The target is thioredoxin.

Target sequence: MKIEILGTGCSKCNKTKEIVEKAVKETGVDAEIIKVEDFDKILGYGVMVTPALVVDGDVKAAGKVPSVDEIKKWIKK

Starting minibinder sequence: SPYSKEELMKLSEDELVDVFKDMLMEHIPEDEADELGSDSAKMFQHVVDKGDKEMALKAIDMFKKEVEKLAN

Predicted complex (target, then binder):
Amino acid sequence: MKIEILGTGCSKCNKTKEIVEKAVKETGVDAEIIKVEDFDKILGYGVMVTPALVVDGDVKAAGKVPSVDEIKKWIKK
Amino acid sequence: SPYSKEELMKLSEDELVDVFKDMLMEHIPEDEADELGSDSAKMFQHVVDKGDKEMALKAIDMFKKEVEKLAN
Repeated sequence: MKIEILGTGCSKCNKTKEIVEKAVKETGVDAEIIKVEDFDKILGYGVMVTPALVVDGDVKAAGKVPSVDEIKKWIKK
Repeated sequence: SPYSKEELMKLSEDELVDVFKDMLMEHIPEDEADELGSDSAKMFQHVVDKGDKEMALKAIDMFKKEVEKLAN
């Protein structure tokens, strides 16, 4: 499973990463967590607002810091 | 939003950037604009700098759809 966090490292992007790490730890899923800061890659997902969360190529959230419970729902599939 | 695709196509690159910044300020709370909107403004400028106005119009459309989701 690949989890991508889109954005250039603002405080909300860093918080999103922390919450993703917590959700992965709590669910025990085997996931690679990647920060994506390249604007061409972010735009390629069809995203114009950050932070954004992408799980296995699917954009799950953009423009907000998701809750741990929301992330758990998306990664347990 | 007040601009049609035809109206946006007639704008200069600088005018398009101003339109996008106005949309950003309209749809993102002022206290959040520095964090949520910072990448959006930079990404739009990046698209405009490539010189493809069709890509810039697509980016505006993408932004509108994303902010509608945030507004519920």

Nothing here comes from an experiment: every structure and every effect is predicted.

## Mutant 1: positions 36, 38 and 66

The binder replacements L36→I, S38→A and E66→N are together predicted to be advantageous, and this mutant becomes the working design. On helix 3, residue 36 trades target K12 for target G63, while residue 38 has no stable partner before or after. On helix 4, the shorter, neutral N66 gives up side contacts with target V47 and M48 but keeps hydrogen bonding to the backbone of target M48 and V49. An amide can both donate and accept such bonds, which may suit this loop, though its effect is not isolated.

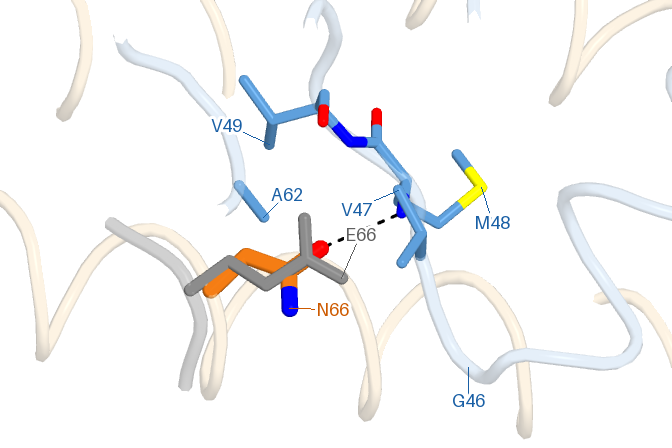
E66→N beside target G46, V47, M48, V49 and A62, with the old side chain gray, the new one orange and target residues blue. Dashes in these pictures mark polar contacts in a single prediction; some don't hold up in repeat predictions, and the text doesn't count them.

## Mutant 2: positions 34, 44 and 46

With D34→K, F44→I and H46→N, predicted affinity decreases, so the working design stands. Residue 34 stays off the interface, and I44 still meets target M48. N46 retains histidine's contact with target F39 but loses its hydrogen bond to target D40, perhaps for lack of reach. Binder D39 also stops bonding to target T8, which could add to the cost.

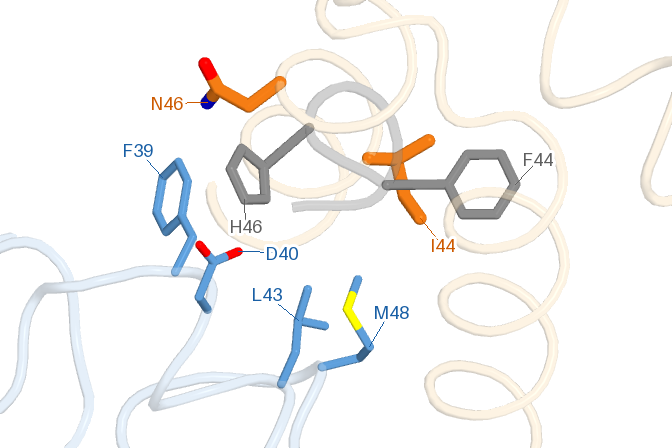
H46→N and F44→I with target F39, D40, L43 and M48.

## Mutant 3: positions 20 and 46

Pairing F20→D with H46→S is predicted to be severely damaging, and neither is kept. In the working design, F20 on helix 2 rests against target M48, while H46 touches target F39 and bonds to target D40. The mutant cannot be placed reliably, so its contacts are unknown. A charge in a hydrophobic spot and a serine too small to stand in for histidine are both plausible causes.

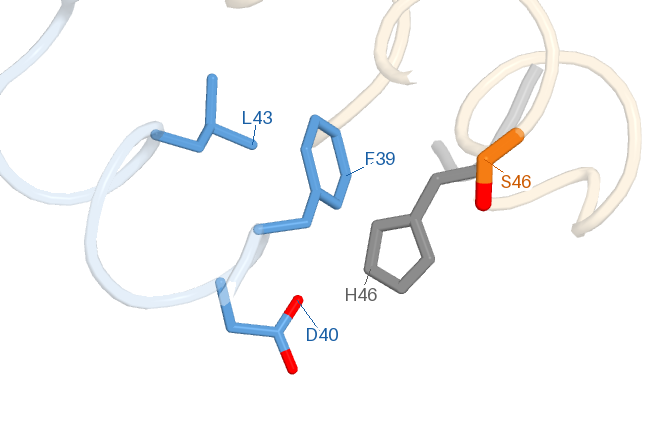
H46→S near target F39, D40 and L43.

## Mutant 4: positions 35, 39 and 43

The helix 3 replacements E35→D, D39→G and M43→I are predicted to be tolerated, with about the same affinity, and are not adopted. Glycine gives up the hydrogen bonds from binder D39 to target T8 and T50, and residue 43 loses target I42. Meanwhile, D35 adds contact with target C10 and bonds to target S11 and the K12 backbone. These gains and losses may cancel.

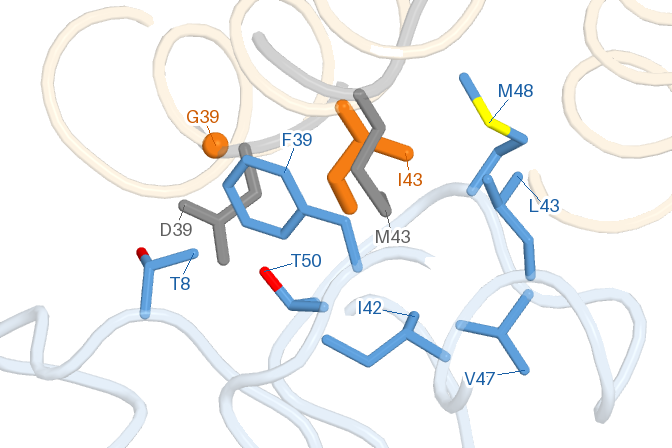
M43→I and D39→G among target T8, F39, I42, L43, M48 and T50.

## Mutant 5: positions 42, 59 and 67

After K42→R, A59→I and V67→A, predicted affinity decreases sharply, and the mutant is dropped. R42 gains a hydrogen bond to target T8, I59 still contacts target M48, and residue 67 loses its faint touch on target V49. Elsewhere, binder F44 parts from target M48, binder V47 leaves target L43, and N66 loses its bond to the target M48 backbone. Extra bulk at 59 may be wedging the surfaces apart.

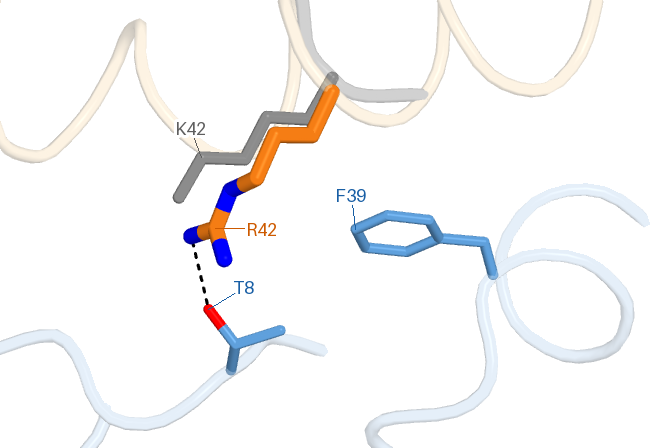
K42→R next to target T8 and F39.

## Mutant 6: positions 44 and 49

F44→L and D49→N increase predicted affinity, and both join the working design. Leucine only grazes target M48, where phenylalanine made fuller contact, and residue 49 has no lasting partner in either form. Binder E32, I36 and H46 gain contact with target K12, V49 and D40, respectively, while binder F20 leaves target M48 and binder D39 loosens from target T8. Helix 3 may be settling differently, since the replaced residues' own contacts do not explain the gain.

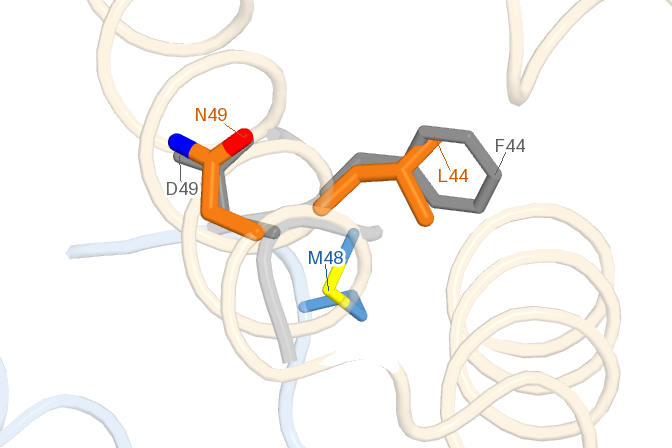
F44→L and D49→N, shown with target M48.

## Mutant 7: positions 40 and 59

Introducing S40→I and A59→I is predicted to be highly damaging, leaving the working design unchanged. Binder S40 normally hydrogen bonds to the backbone of target M48, and A59 sits against that same residue. No trustworthy arrangement emerges for the mutant. Isoleucine lacks serine's hydroxyl and is larger than either original residue, so a lost bond and crowding are reasonable suspects.

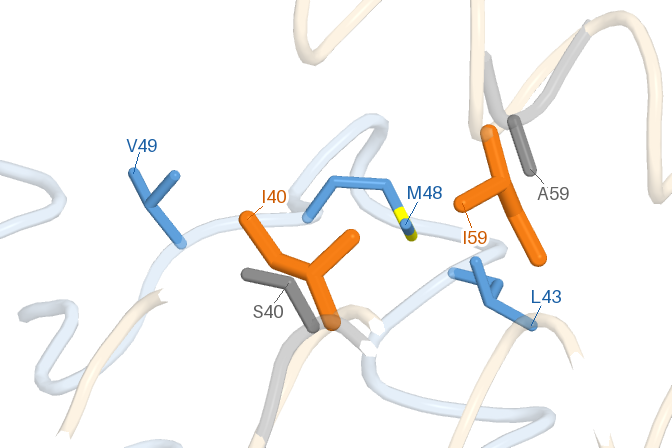
A59→I and S40→I overlaid on the earlier design's pose, with target L43, M48 and V49.

## Mutant 8: positions 36 and 64

When I36→L accompanies K64→E, predicted affinity decreases, and both are discarded. Back as leucine, residue 36 keeps target G63 but exchanges target V49 for K12. Valine is the more natural partner for a hydrophobic side chain, and a preference for isoleucine here would agree with mutant 1. Residue 64 has no steady contact across the interface, although its charge reversal could still matter.

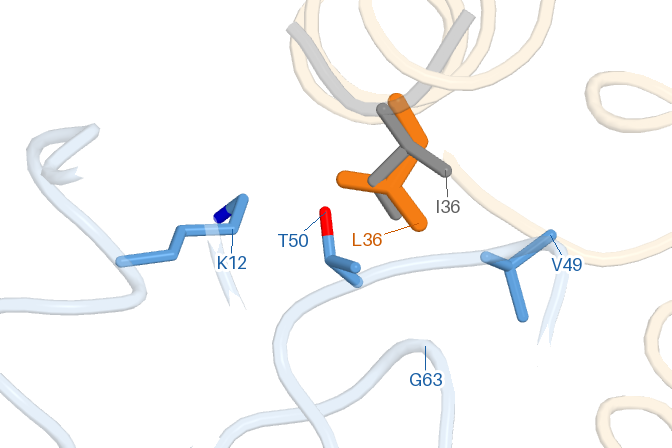
I36→L amid target K12, V49, T50 and G63.

## Mutant 9: positions 44 and 55

The combination of L44→V and M55→E is predicted to be damaging and is not carried forward. The contacts offer little explanation: residue 44 still just brushes target M48, and residue 55 remains without a target partner. The cost may lie within the binder, since valine, branched close to the backbone, generally suits helices less well than leucine.

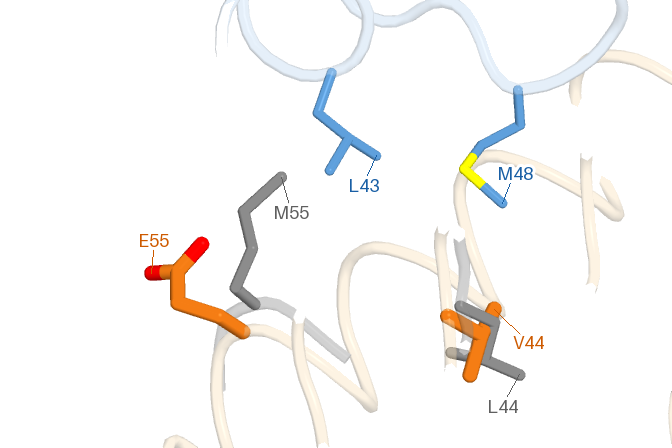
L44→V and M55→E with target L43 and M48.

## Mutant 10: positions 50 and 63

K50→N plus F63→L brings a large decrease in predicted affinity, so the original residues stay. Neutral asparagine cannot maintain lysine's salt bridge to target D40. On helix 4, leucine reaches only target M48, whereas the aromatic ring covered target V49 too, and binder M62 also slips off target L43. Either the charged or the hydrophobic loss could dominate.

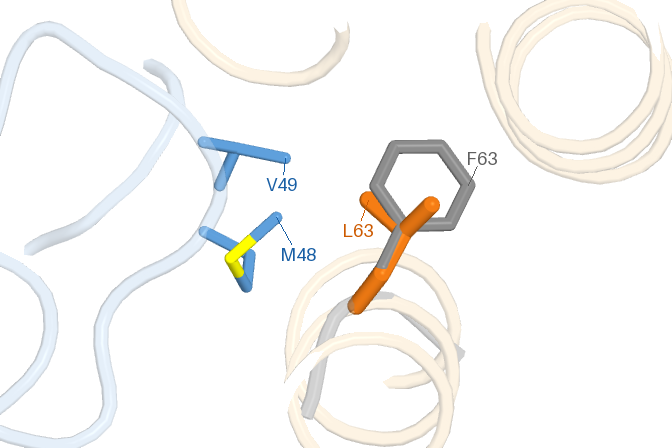
F63→L beside target M48 and V49.

## Mutant 11: positions 24, 46 and 62

Together, L24→G, H46→A and M62→V are predicted to be very damaging and are set aside. A46 still touches target F39 but loses target D40, hydrogen bond included. V62 keeps methionine's partners and even adds target V47. Residue 24 had only a marginal contact with target V49, but glycine there may destabilize helix 2, compounding the loss at 46.

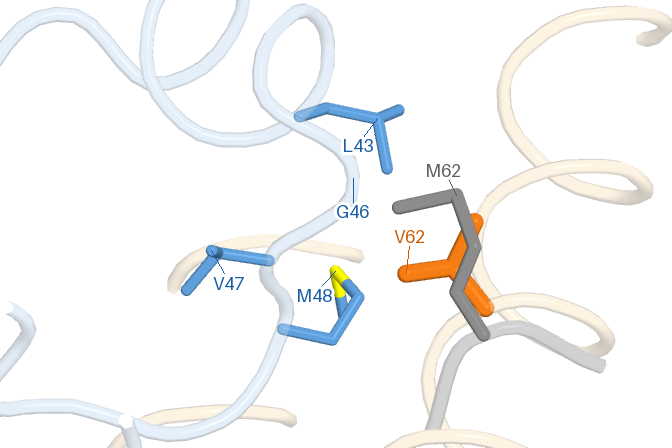
M62→V with target L43, G46, V47 and M48.

## Mutant 12: positions 2 and 49

With P2→S and N49→D, predicted affinity decreases, and the working design is retained. Neither position, one in a loop and one on helix 3, engages the target consistently before or after, so direct contacts give no answer. Among several shifts elsewhere, binder I36 loses target V49. Alongside mutant 6, this hints that a neutral residue 49 is preferable to an acidic one.

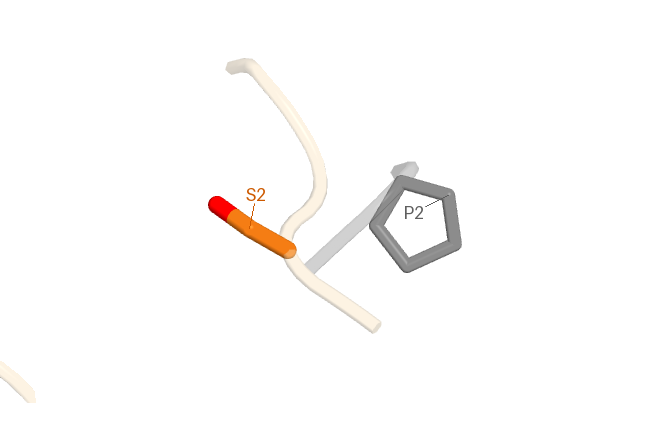
P2→S, with the old binder overlaid on the new pose and no target residue near enough to draw.

## Mutant 13: positions 44 and 59

Shrinking two side chains through L44→V and A59→G is predicted to be strongly damaging, and neither replacement survives. Residue 44 stays at the fringe of target M48, while residue 59, stripped of its methyl group, now scarcely reaches it. Binder L70 also loses target G63. Glycine may both leave a gap and loosen helix 4, which would fit a larger loss than in mutant 9, where L44→V also appears.

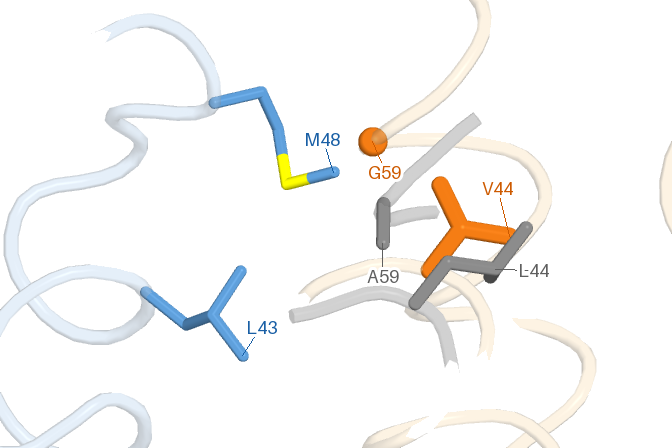
A59→G and L44→V near target L43 and M48.

## Mutant 14: positions 59 and 62

A59→L and M62→I decrease predicted affinity steeply and are left behind. L59 holds on to target M48 and picks up target L43, while I62 loses that leucine and keeps target G46 and M48. As in mutants 5 and 7, a large residue at 59 accompanies a large loss. Space there seems tight, although the position never changes alone in these mutants.

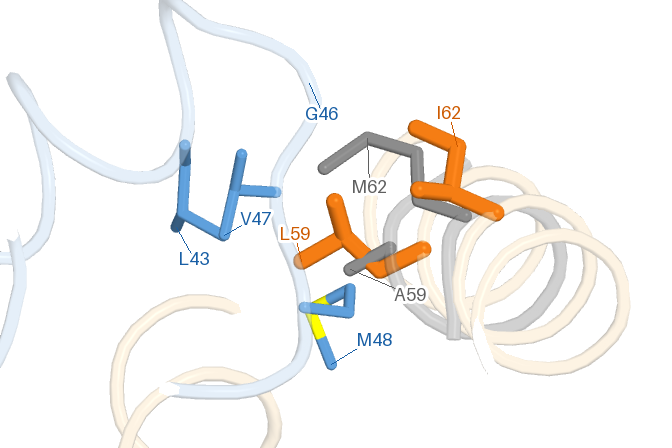
M62→I and A59→L beside target L43, G46, V47 and M48.

## Mutant 15: positions 63 and 66

The pair F63→V and N66→E is predicted to be severely damaging, so the working design holds. Like leucine in mutant 10, valine at 63 keeps target M48 but loses target V49, and binder M62 again leaves target L43. E66 touches target V49 but lacks asparagine's bond to the target M48 backbone. The grip on this loop probably suffers in both shape and hydrogen bonding.

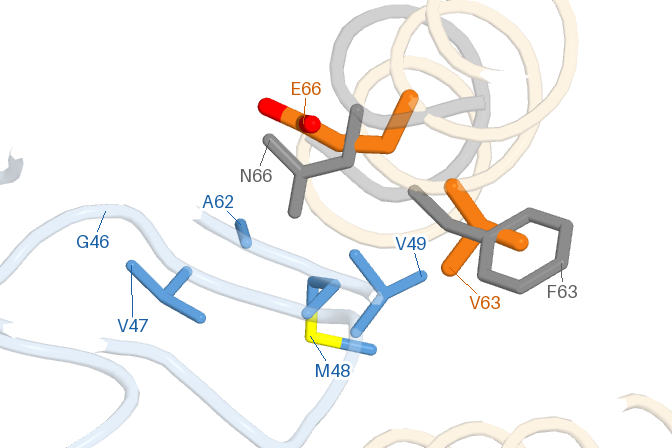
N66→E and F63→V with target G46, V47, M48, V49 and A62.

## Mutant 16: positions 8 and 39

With L8→M and D39→G, predicted affinity increases, and both enter the working design. Binder residue 8, on helix 1, has no stable target contact either way. G39 surrenders the hydrogen bonds to target T8 and T50 and merely skims T8, so these contacts do not account for the gain. Perhaps removing water from aspartate costs as much as its bonds repay, or more, which would also fit the tolerance seen in mutant 4.

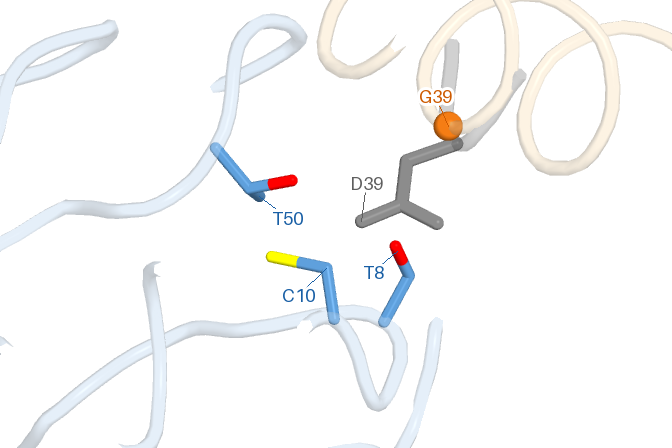
D39→G near target T8, C10 and T50.

## What thioredoxin wants from a binder

Mutant 16 is the best design overall, with a predicted affinity far above that of the start. It carries L8→M, L36→I, S38→A, D39→G, F44→L, D49→N and E66→N.

Final sequence: SPYSKEEMMKLSEDELVDVFKDMLMEHIPEDEADEIGAGSAKMLQHVVNKGDKEMALKAIDMFKKNVEKLAN

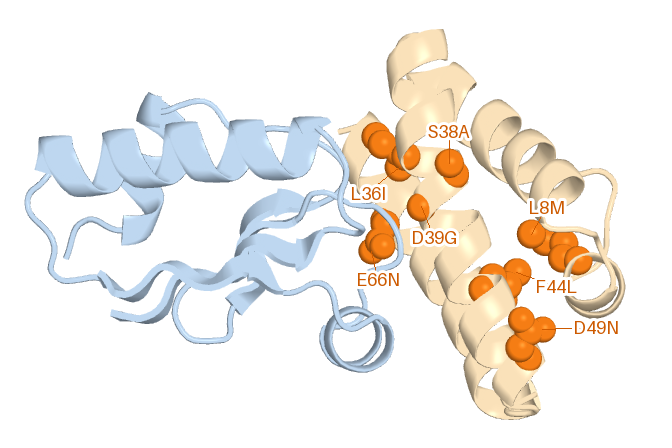
The whole final complex, with the target pale blue, the binder pale orange and side chains that differ from the start as orange spheres.

The predictions favor a close fit around the target loop from G46 to V49. On the binder, that means a small alanine at 59, methionine at 62, an aromatic ring at 63 and isoleucine at 36, with S40 and N66 hydrogen bonding to the loop's backbone. Nearby, binder K42, M43 and H46 cover target F39, while H46 and a positive K50 hold target D40. Binder E35 engages target S11 and K12, and binder L70 rests on target G63.

Because the replacements come in groups, individual preferences remain inferences. The predictions lean toward glycine at binder position 39, leucine at 44 and asparagine at 49. They argue against enlarging or shrinking A59, trimming F63, giving up the bonds to target D40 or the target M48 backbone, and putting a charge or glycine in place of the hydrophobic residues at 20 and 24.